# Supplementary note: a nanobody interface on a CHC2-type zinc finger domain

## The two chains and the site

The target is a zinc finger CHC2-type domain-containing protein from Alphaproteobacteria bacterium 33-17, and the binder is a nanobody. Residues are numbered sequentially along each chain as shown.

Target: MTKLNKLFEEVKNLNPEDYYSSKLYSNRRYRKRGDWQEGGLCPFHSDSRPGSFWINTSSGAFNCFSCGNKGGDIIAFEMQLNSCKFQQALSNIAEEWRVK

Starting binder: QVQLQESGGGLVQAGGSLRLSCAASGRTFSLDKQGWFRQAPGKEREFVAAVNWDDGDGYNADSVKGRFTISRDNAKNTVSLQMNSLKPEDTAVYYCAANEFDDRLNSFIAYWGQGTQVTVSS

Predicted starting complex, target first:
């Protein structure tokens, strides 16, 4: 079993809600629709107002109406946020959420 | 389904104004946002402005801040874009777009109009 496969399994088991709460500003007044909730200001473009950027706290998916940035899980989010490839994104998340 | 139809495009001289309109029809009560994107030849489509469907609060991209104003007419399900102080770099096809939350799919769905050409001559 490779180190990369092990990291992927560990990251896949993380709670997306916990991940996003560490990356995004929280506001109790944010709207929710199903598993989706507002994520605040989009981190991928300069926007003066929240409301366009949404996260899925079950799957980790994200979508921004304004800039079109979207992805299916927290790994995709990490890749976009840090402009890094899949392996680096896994390492970043695993290091942040698992020290050992 | 939702259908979007743009109108109001055309040719205008730099410094001039145009007003675009977008009528939404069909199952519009589940919309989240309605707004405008634009695409110049050879460039990626970019966001221009949008309003929230529920409260009509609007916002603009920084590139058009102070020059473009988006508004919504709730009675007619119409969103308009007032474009003032137009520049040649505003030349593009302008697309009306809307975002819907579909609770069956637990997903956002985008709708697009066919586009209207805006050309700003120097």
């Amino acid at each position: 079993m490779t180190k990369l496969n092990k990291l992927f399994e560990e990251v896949k088991n993380l709670n997306p809600e916990d991940y996003y709460s560490s990356k995004l500003y929280s506001n109790r007044r944010y709207r929710k629709r199903g598993d989706w909730q507002e994520g605040g200001l989009c981190p991928f473009h300069s926007d003066s107002r929240p409301g366009s950027f949404w996260i899925n706290t079950s799957s980790g998916a994200f979508n921004c109406f304004s800039c079109g940035n979207k992805g299916g899980d927290i790994i995709a989010f990490e890749m976009q946020l840090n402009s890094c490839k899949f392996q680096q994104a896994l390492s970043n998340i695993a290091e942040e959420w698992r020290v050992k | 389904q939702v259908q979007l139809q743009e109108s109001g495009g055309g040719l205008v001289q730099a410094g001039g104004s145009l007003r675009l309109s977008c009528a939404a029809s069909g199952r519009t009560f589940s919309l989240d946002k309605q707004g405008w994107f634009r695409q110049a030849p050879g460039k990626e489509r970019e966001f221009v402005a949008a309003v929230n469907w529920d409260d009509g609060d609007g916002y603009n991209a920084d590139s058009v801040k102070g020059r473009f104003t988006i508004s919504r007419d709730n009675a007619k399900n119409t969103v308009s874009l007032q474009m003032n102080s137009l520049k040649p770099e505003d030349t593009a096809v302008y697309y009306c777009a809307a975002n819907e939350f579909d609770d069956r799919l637990n997903s956002f769905i985008a709708y697009w109009g066919q586009g209207t050409q805006v050309t700003v001559s120097s």

CHC2 zinc fingers are best known from bacterial DNA primases. The structures and binding outcomes described here are all computed; they are plausible, but none has been measured.

The site on the target combines three kinds of surface. Arg31, Arg33 and Arg49 lie in loops and carry positive charge. Trp36 and Trp54 lie in strands and offer flat aromatic faces, with Glu38, Asn56 and Asn63 also in strands. Phe65 sits in a loop, with Gly51, Ser52 and Ser66 also contributing to the site.

The starting binder meets the arginines with acids: Asp32 in CDR1 pairs with Arg31 and Arg33, while Asp54 and Asp57 in CDR2 pair with Arg31 and Arg49. Phe101 and Phe108 in CDR3 cover the tryptophans. Lys33, Phe37, Ala50 and Asn99 gather around Phe65. This binder is the first template; a candidate replaces it only by ranking better.

## The arginine loop and the neighbouring strand

The first candidate carries two substitutions, D32E in CDR1 and F108P in CDR3. It ranks worse, so the template stays. In the template, Asp32 forms salt bridges with the target's Arg31 and Arg33, and Phe108 packs against Trp36 and Trp54. The candidate has no reliably modelled placement, so its new contacts cannot be read. Proline offers less surface than phenylalanine to lay against two tryptophans, which may contribute.

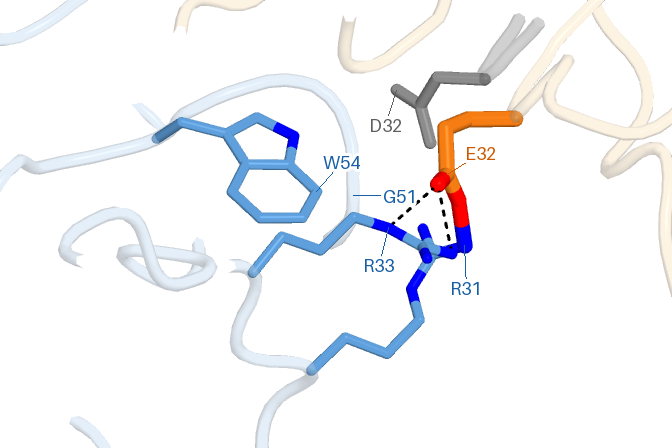
D32E in close-up, with the old side chain in gray, the new one in orange and target residues Arg31, Arg33, Gly51 and Trp54 in blue. Only one of the repeated predictions is pictured each time, with dashes for its possible hydrogen bonds; the text goes by what most predictions agree on, which may be fewer bonds.

The next candidate combines L31I in CDR1, D57A in CDR2 and N99V in CDR3. It ranks level with the template, which is kept. Residue 31 has no steady target contact in either form, and Val99 still packs on Phe65 as Asn99 did. Ala57 gives up the salt bridge to Arg49. New packing by Phe101, Asn106 and Phe108 on nearby target residues may offset that loss.

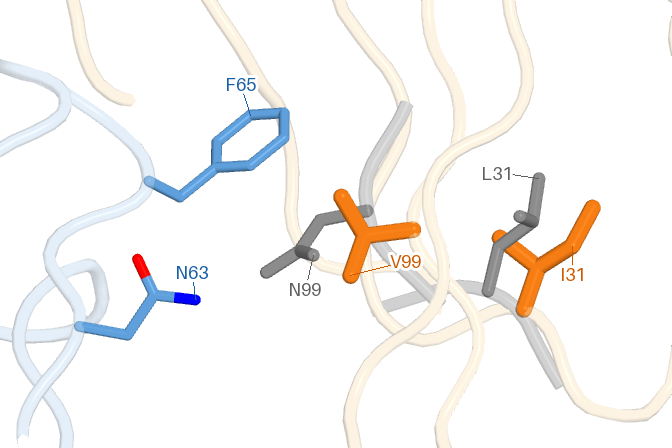
N99V and L31I in close-up, with target residues Asn63 and Phe65.

Two CDR3 substitutions follow, N99Q and N106D. This candidate scores above the template and replaces it. Gln99 keeps the packing on Phe65 and adds a hydrogen bond to Asn63, plausibly because its side chain is longer. Asp106 still bonds to the backbone of Asp35, and its own backbone still bonds to Trp36. It now lies near the like charge of Asp35, but gains a hydrogen bond to Asn56. The two effects cannot be separated.

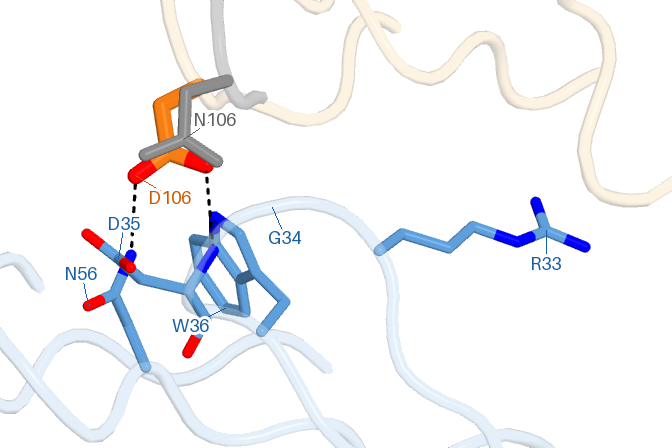
N106D in close-up, with target residues Arg33, Gly34, Asp35, Trp36 and Asn56.

Against this new template, a candidate brings D32E, G58R, A97G and F101M together. It ranks worse and is set aside. Glu32 trades the salt bridge with Arg33 for one with Arg31 and packs on Trp54. Met101 still covers Arg33 and Trp36, while Gly97 loses most of Ala97's contact with Phe65. At position 58, the backbone hydrogen bond to Arg49 disappears; placing a second arginine beside Arg49 probably invites repulsion.

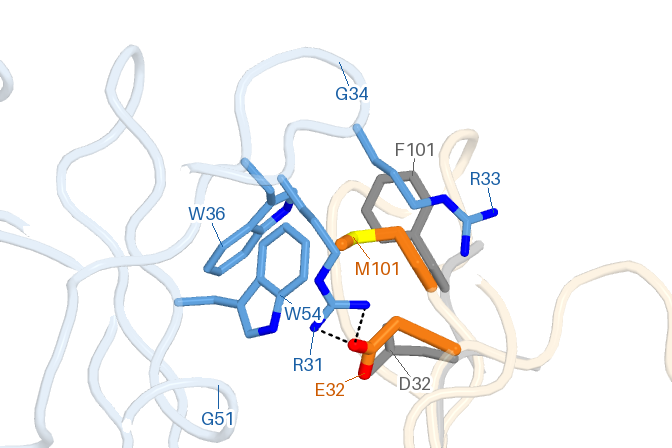
F101M and D32E in close-up, with target residues Arg31, Arg33, Gly34, Trp36, Gly51 and Trp54.

D32Q and G58Q are tried next, and the pair scores below the template, which remains in place. Gln32 still packs on Arg33 but holds it by a hydrogen bond instead of a salt bridge. Gln58 keeps the backbone hydrogen bond to Arg49, and Tyr59 loses its bond to Ser52. Loss of charge pairing at Arg33, without a new partner for residue 32, is a plausible cause.

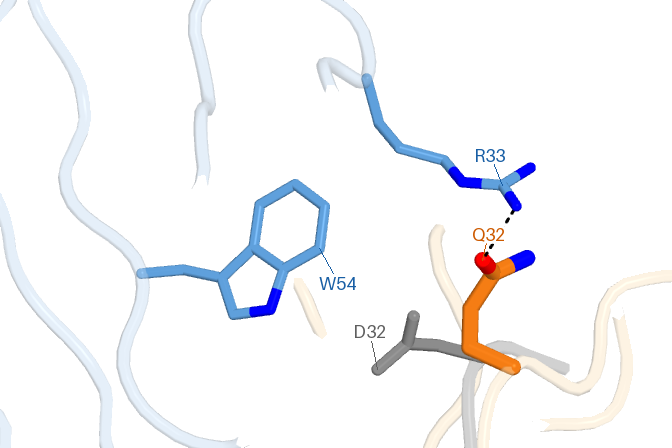
D32Q in close-up, with target residues Arg33 and Trp54.

Another candidate joins D55L in CDR2 to F101K and D106S in CDR3. It ranks far worse, and the template is unchanged. Before the substitutions, Asp55 makes only slight contact with Arg31, Phe101 packs on Arg33 and Trp36, and Asp106 supplies the hydrogen bonds to Asp35, Trp36 and Asn56. Afterwards the model gives no dependable placement. Lysine at 101 would bring positive charge towards Arg33, a likely but unisolated problem.

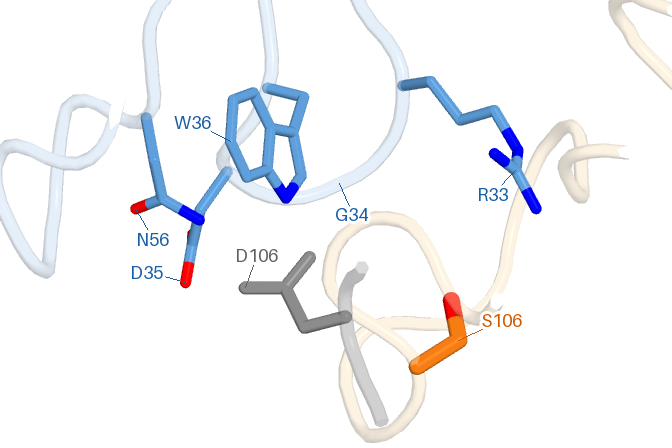
D106S in close-up, with target residues Arg33, Gly34, Asp35, Trp36 and Asn56.

## CDR2 over Arg31 and Gly51

N52Y is a single substitution in CDR2. It ranks better, and Tyr52 enters the template. Asn52 has only marginal contact with Arg31. Tyr52 packs on that arginine, bonds to Glu38 and also bonds to the backbone of Gly51. Asp57 gains a salt bridge with Arg31, although Gln99 loses its bond to Asn63. The larger aromatic side chain, with its polar hydroxyl, probably suits this mixed surface.

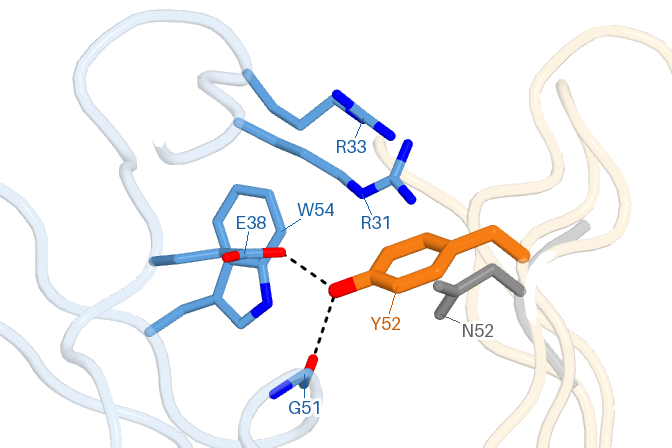
N52Y in close-up, with target residues Arg31, Arg33, Glu38, Gly51 and Trp54.

## The tryptophan pair and the Phe65 patch

The following candidate contains D32F, W53L and F108I. It scores far below the template and is not carried forward. Asp32 had been paired with Arg33, and Phe108 had packed on Arg33, Trp36 and Trp54; Trp53 had no steady target contact. Without a trustworthy modelled placement, the contacts cannot explain the drop or assign it to one substitution.

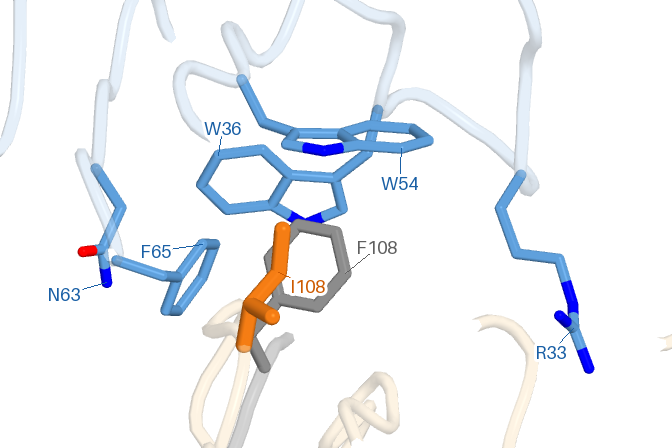
F108I in close-up, with target residues Arg33, Trp36, Trp54, Asn63 and Phe65.

F108I is then tested alone. The candidate ranks worse, leaving Phe108 in the template. Ile108 keeps Trp36 and reaches Asn63, but loses Arg33 and Trp54. Phe101 moves onto Trp54, while Asp106 drops its bond to the backbone of Asp35. The smaller, non-aromatic side chain probably covers this surface less well in this setting.

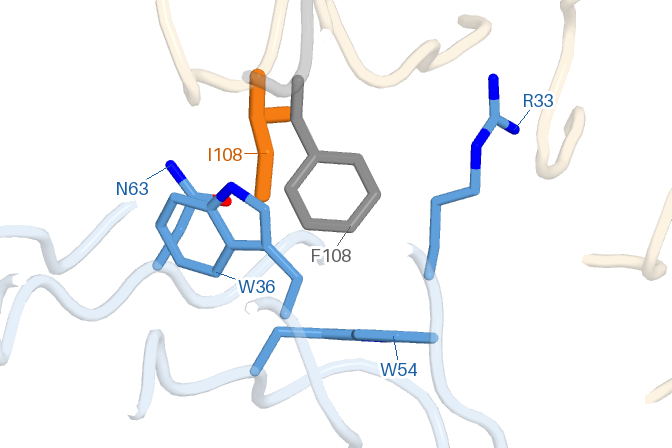
F108I in close-up, with target residues Arg33, Trp36, Trp54 and Asn63.

K33Q joins F108I in the next candidate, which ranks far worse; the template holds. Gln33 makes the same contacts as Lys33, packing on Phe65 and bonding to the backbone of Gly51. Ile108 again meets Trp36 and Asn63. Adding K33Q therefore accompanies a larger fall than F108I alone, but the contacts do not show why.

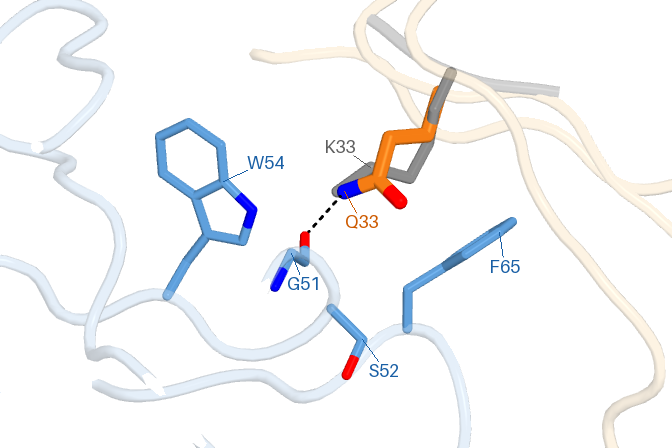
K33Q in close-up, with target residues Gly51, Ser52, Trp54 and Phe65.

A candidate with A50D in CDR2 and S107G in CDR3 also scores far below the template, and neither substitution is kept. Ala50 packs on Phe65; Asp50 hardly meets it. Phe47 shifts from Phe65 to Arg49, and Tyr59 loses its bond to Ser52. Residue 107 makes only slight contact with Trp36 in either form. A charged side chain facing the greasy ring of Phe65 is a probable cause.

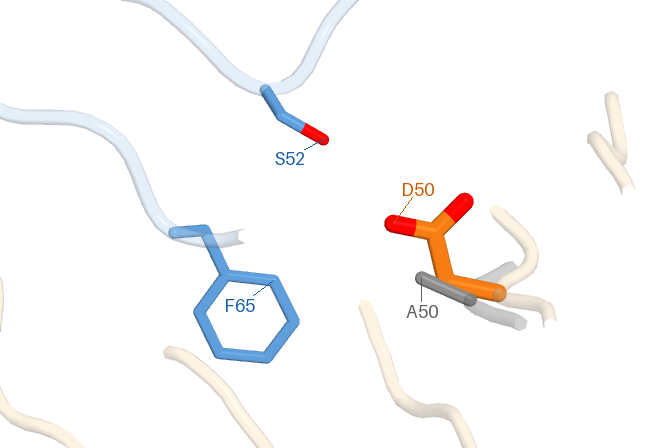
A50D in close-up, with target residues Ser52 and Phe65.

D32F, K33Q, F108I and A110Q now appear together. This candidate ranks better and becomes the template. Phe32 exchanges the salt bridge with Arg33 for packing on Trp54, a natural match between aromatic rings. Gln33 keeps Phe65 but loses the backbone of Gly51, Ile108 packs on Trp36 and Asn63, and Gln110 adds contact with Phe65. Gln99 bonds to Asn63 again. Compared with K33Q and F108I alone, the added pair D32F and A110Q reverses the outcome, though their separate shares are unknown.

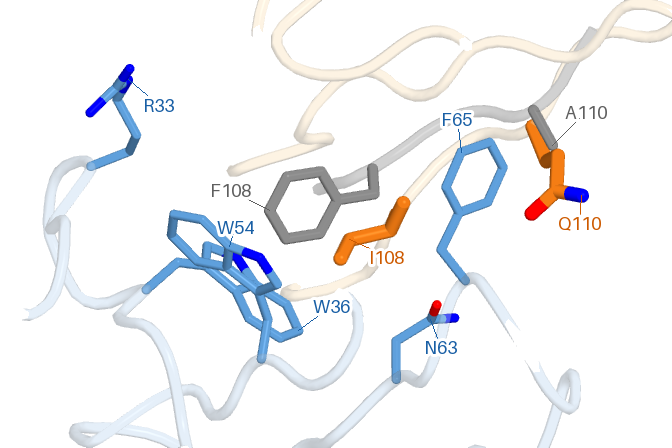
F108I and A110Q in close-up, with target residues Arg33, Trp36, Trp54, Asn63 and Phe65.

## The loop edges and the small residues near Phe65

The next candidate has S30G in CDR1, G58T in CDR2 and S107E in CDR3. It scores above the template and takes its place. Residue 30 has no steady target contact, Thr58 keeps the backbone hydrogen bond to Arg49, and Glu107 touches Trp36 as lightly as Ser107 did. Elsewhere, Tyr52 exchanges its bond to Glu38 for one to Trp54, and Asp106 bonds to Trp36. The direct contacts leave the gain largely unexplained.

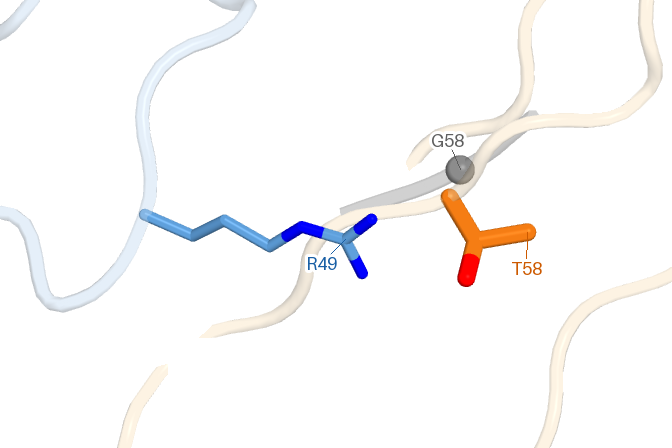
G58T in close-up, with target residue Arg49.

G35L, D55E, T58Y and A97P form another candidate. It ranks far worse, and the template stays. The whole binder shifts on the target. Leu35 packs on Phe65, where Gly35 makes only slight contact, while Ala50 and residue 97 lose that phenylalanine. Glu55 loses the salt bridge to Arg31, and Tyr58 loses the backbone bond to Arg49. Extra bulk at 35 may help push the binder out of place, but the substitutions are not separated.

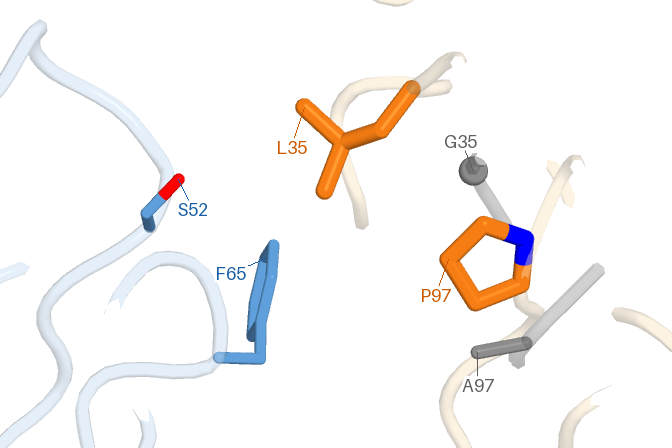
G35L and A97P in close-up, with target residues Ser52 and Phe65.

F29G and L31I in CDR1 are combined with E100D in CDR3. The candidate ranks about the same, so nothing is carried forward. None of these residues has a steady target contact before or after substitution, which fits the lack of change.

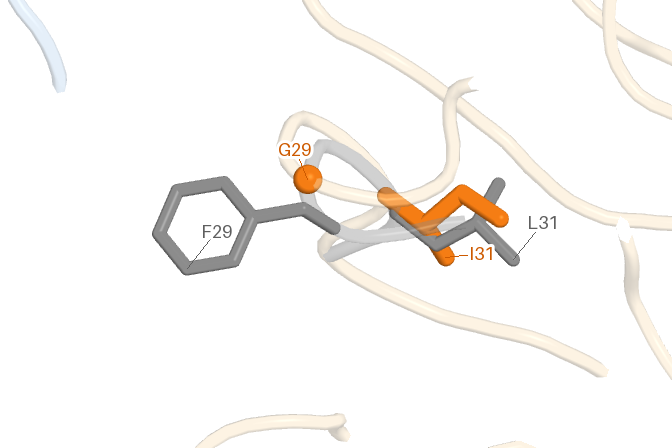
F29G and L31I in close-up, with no target residue near enough to be drawn.

G35Y, A97Y and A98V are next. Together they score far below the template, which is retained. Ala97 packs on Phe65, with Gly35 and Ala98 close to its edge. The altered binder cannot be placed dependably. Large tyrosines replacing such small residues probably crowd the area, although no single change is isolated.

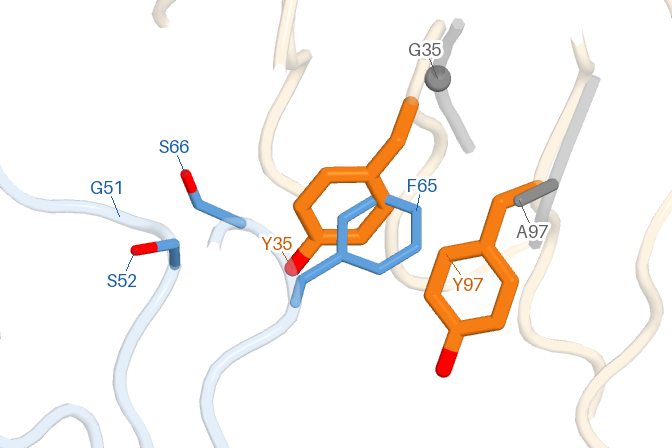
G35Y and A97Y laid onto the earlier design's pose, with target residues Gly51, Ser52, Phe65 and Ser66.

## CDR3 and its aromatic neighbours

L105Y, a single CDR3 substitution, leaves the ranking essentially unchanged, and Leu105 stays. Neither side chain makes a steady target contact. Tyr59 gains a hydrogen bond to the backbone of Gly51, with no clear effect on the predicted outcome.

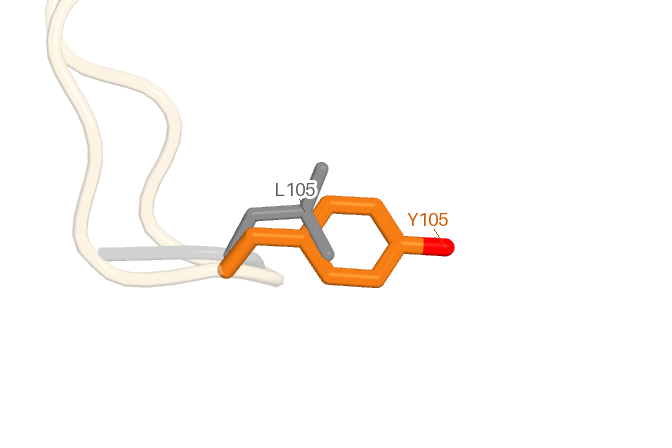
L105Y in close-up, with no target residue near enough to be drawn.

A candidate with Y52H, F101Y and I108L also ranks on a par with the template, which is kept. His52 bonds to Arg31 and the backbone of Gly51, but gives up Trp54. Tyr101 loses Trp54 too, while Leu108 preserves all of Ile108's contacts. Asp103 loses its salt bridge with Arg33 as Asp54 gains one, an exchange that may help balance the result.

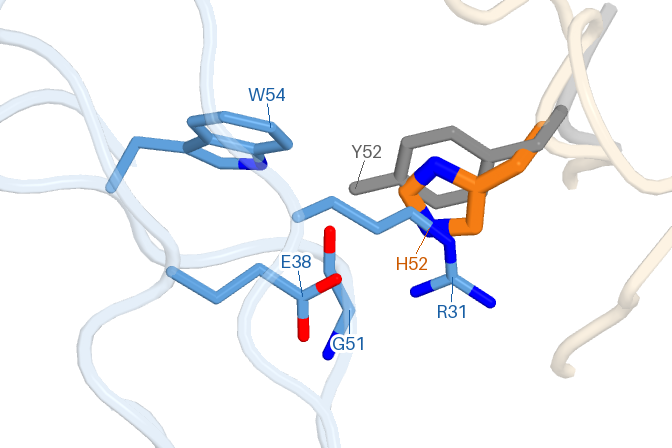
Y52H in close-up, with target residues Arg31, Glu38, Gly51 and Trp54.

Q99L, F101Y, I108L and Q110R are combined in another candidate. It ranks worse and is dropped. Leu99 still packs on Phe65 but cannot make Gln99's side-chain hydrogen bond to Asn63, a plausible part of the loss. Tyr101 keeps only Trp36, and Asp103 loses Arg33. Leu108 retains its packing, and Arg110 even adds a bond to the backbone of Phe65, so new contacts do not rescue the ranking.

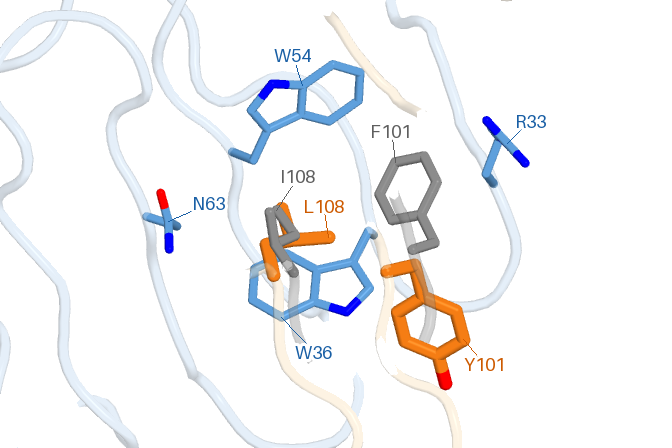
I108L and F101Y in close-up, with target residues Arg33, Trp36, Trp54 and Asn63.

The overall best is therefore the template set by S30G, G58T and S107E, which also carries the earlier accepted substitutions. It ranks far better than the starting binder.

Best binder: QVQLQESGGGLVQAGGSLRLSCAASGRTFGLFQQGWFRQAPGKEREFVAAVYWDDGDTYNADSVKGRFTISRDNAKNTVSLQMNSLKPEDTAVYYCAAQEFDDRLDEIIQYWGQGTQVTVSS

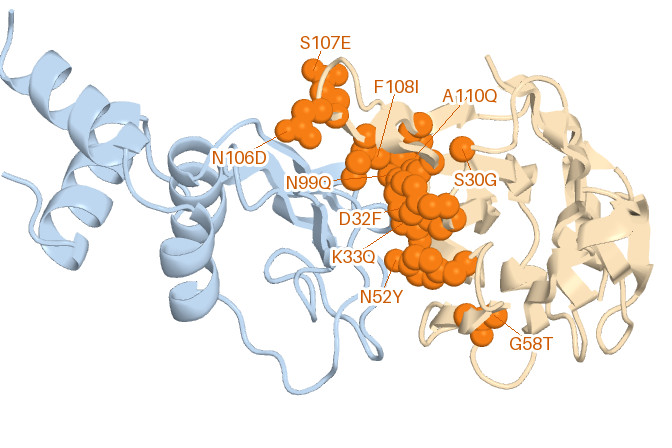
The whole complex, with the target in pale blue, the binder in pale orange and the side chains that differ from the start as orange spheres.

## What this target wants from a binder

The predictions favor aromatic and bulky hydrophobic side chains over Trp36 and Trp54. Phe101 serves well there, and tyrosine is tolerated in one combination. Position 108 accepts isoleucine or leucine in the later setting, but F108I alone ranks worse in the earlier one. Phe32 belongs to a successful combination, so its value may depend on its partners.

Tyr52 has the clearest support: alone, it improves the predicted ranking by engaging Arg31 and Gly51. Around the arginines, acids at 55, 57 and 103 provide charge pairing in the best design, though D57A was tolerated early on. Extra positive charge at 58 or 101 appears only in losing combinations.

Near Phe65, small residues at 35, 50 and 97 are the safer choice; charge at 50 and bulk at 35 or 97 accompany large losses, always alongside other substitutions. Gln99 suits the edge by combining packing with a hydrogen bond to Asn63. Asp106 is favored within its combination despite the nearby Asp35. Positions 29, 31, 100 and 105 make no steady target contact, and the changes tried there offer little predicted gain.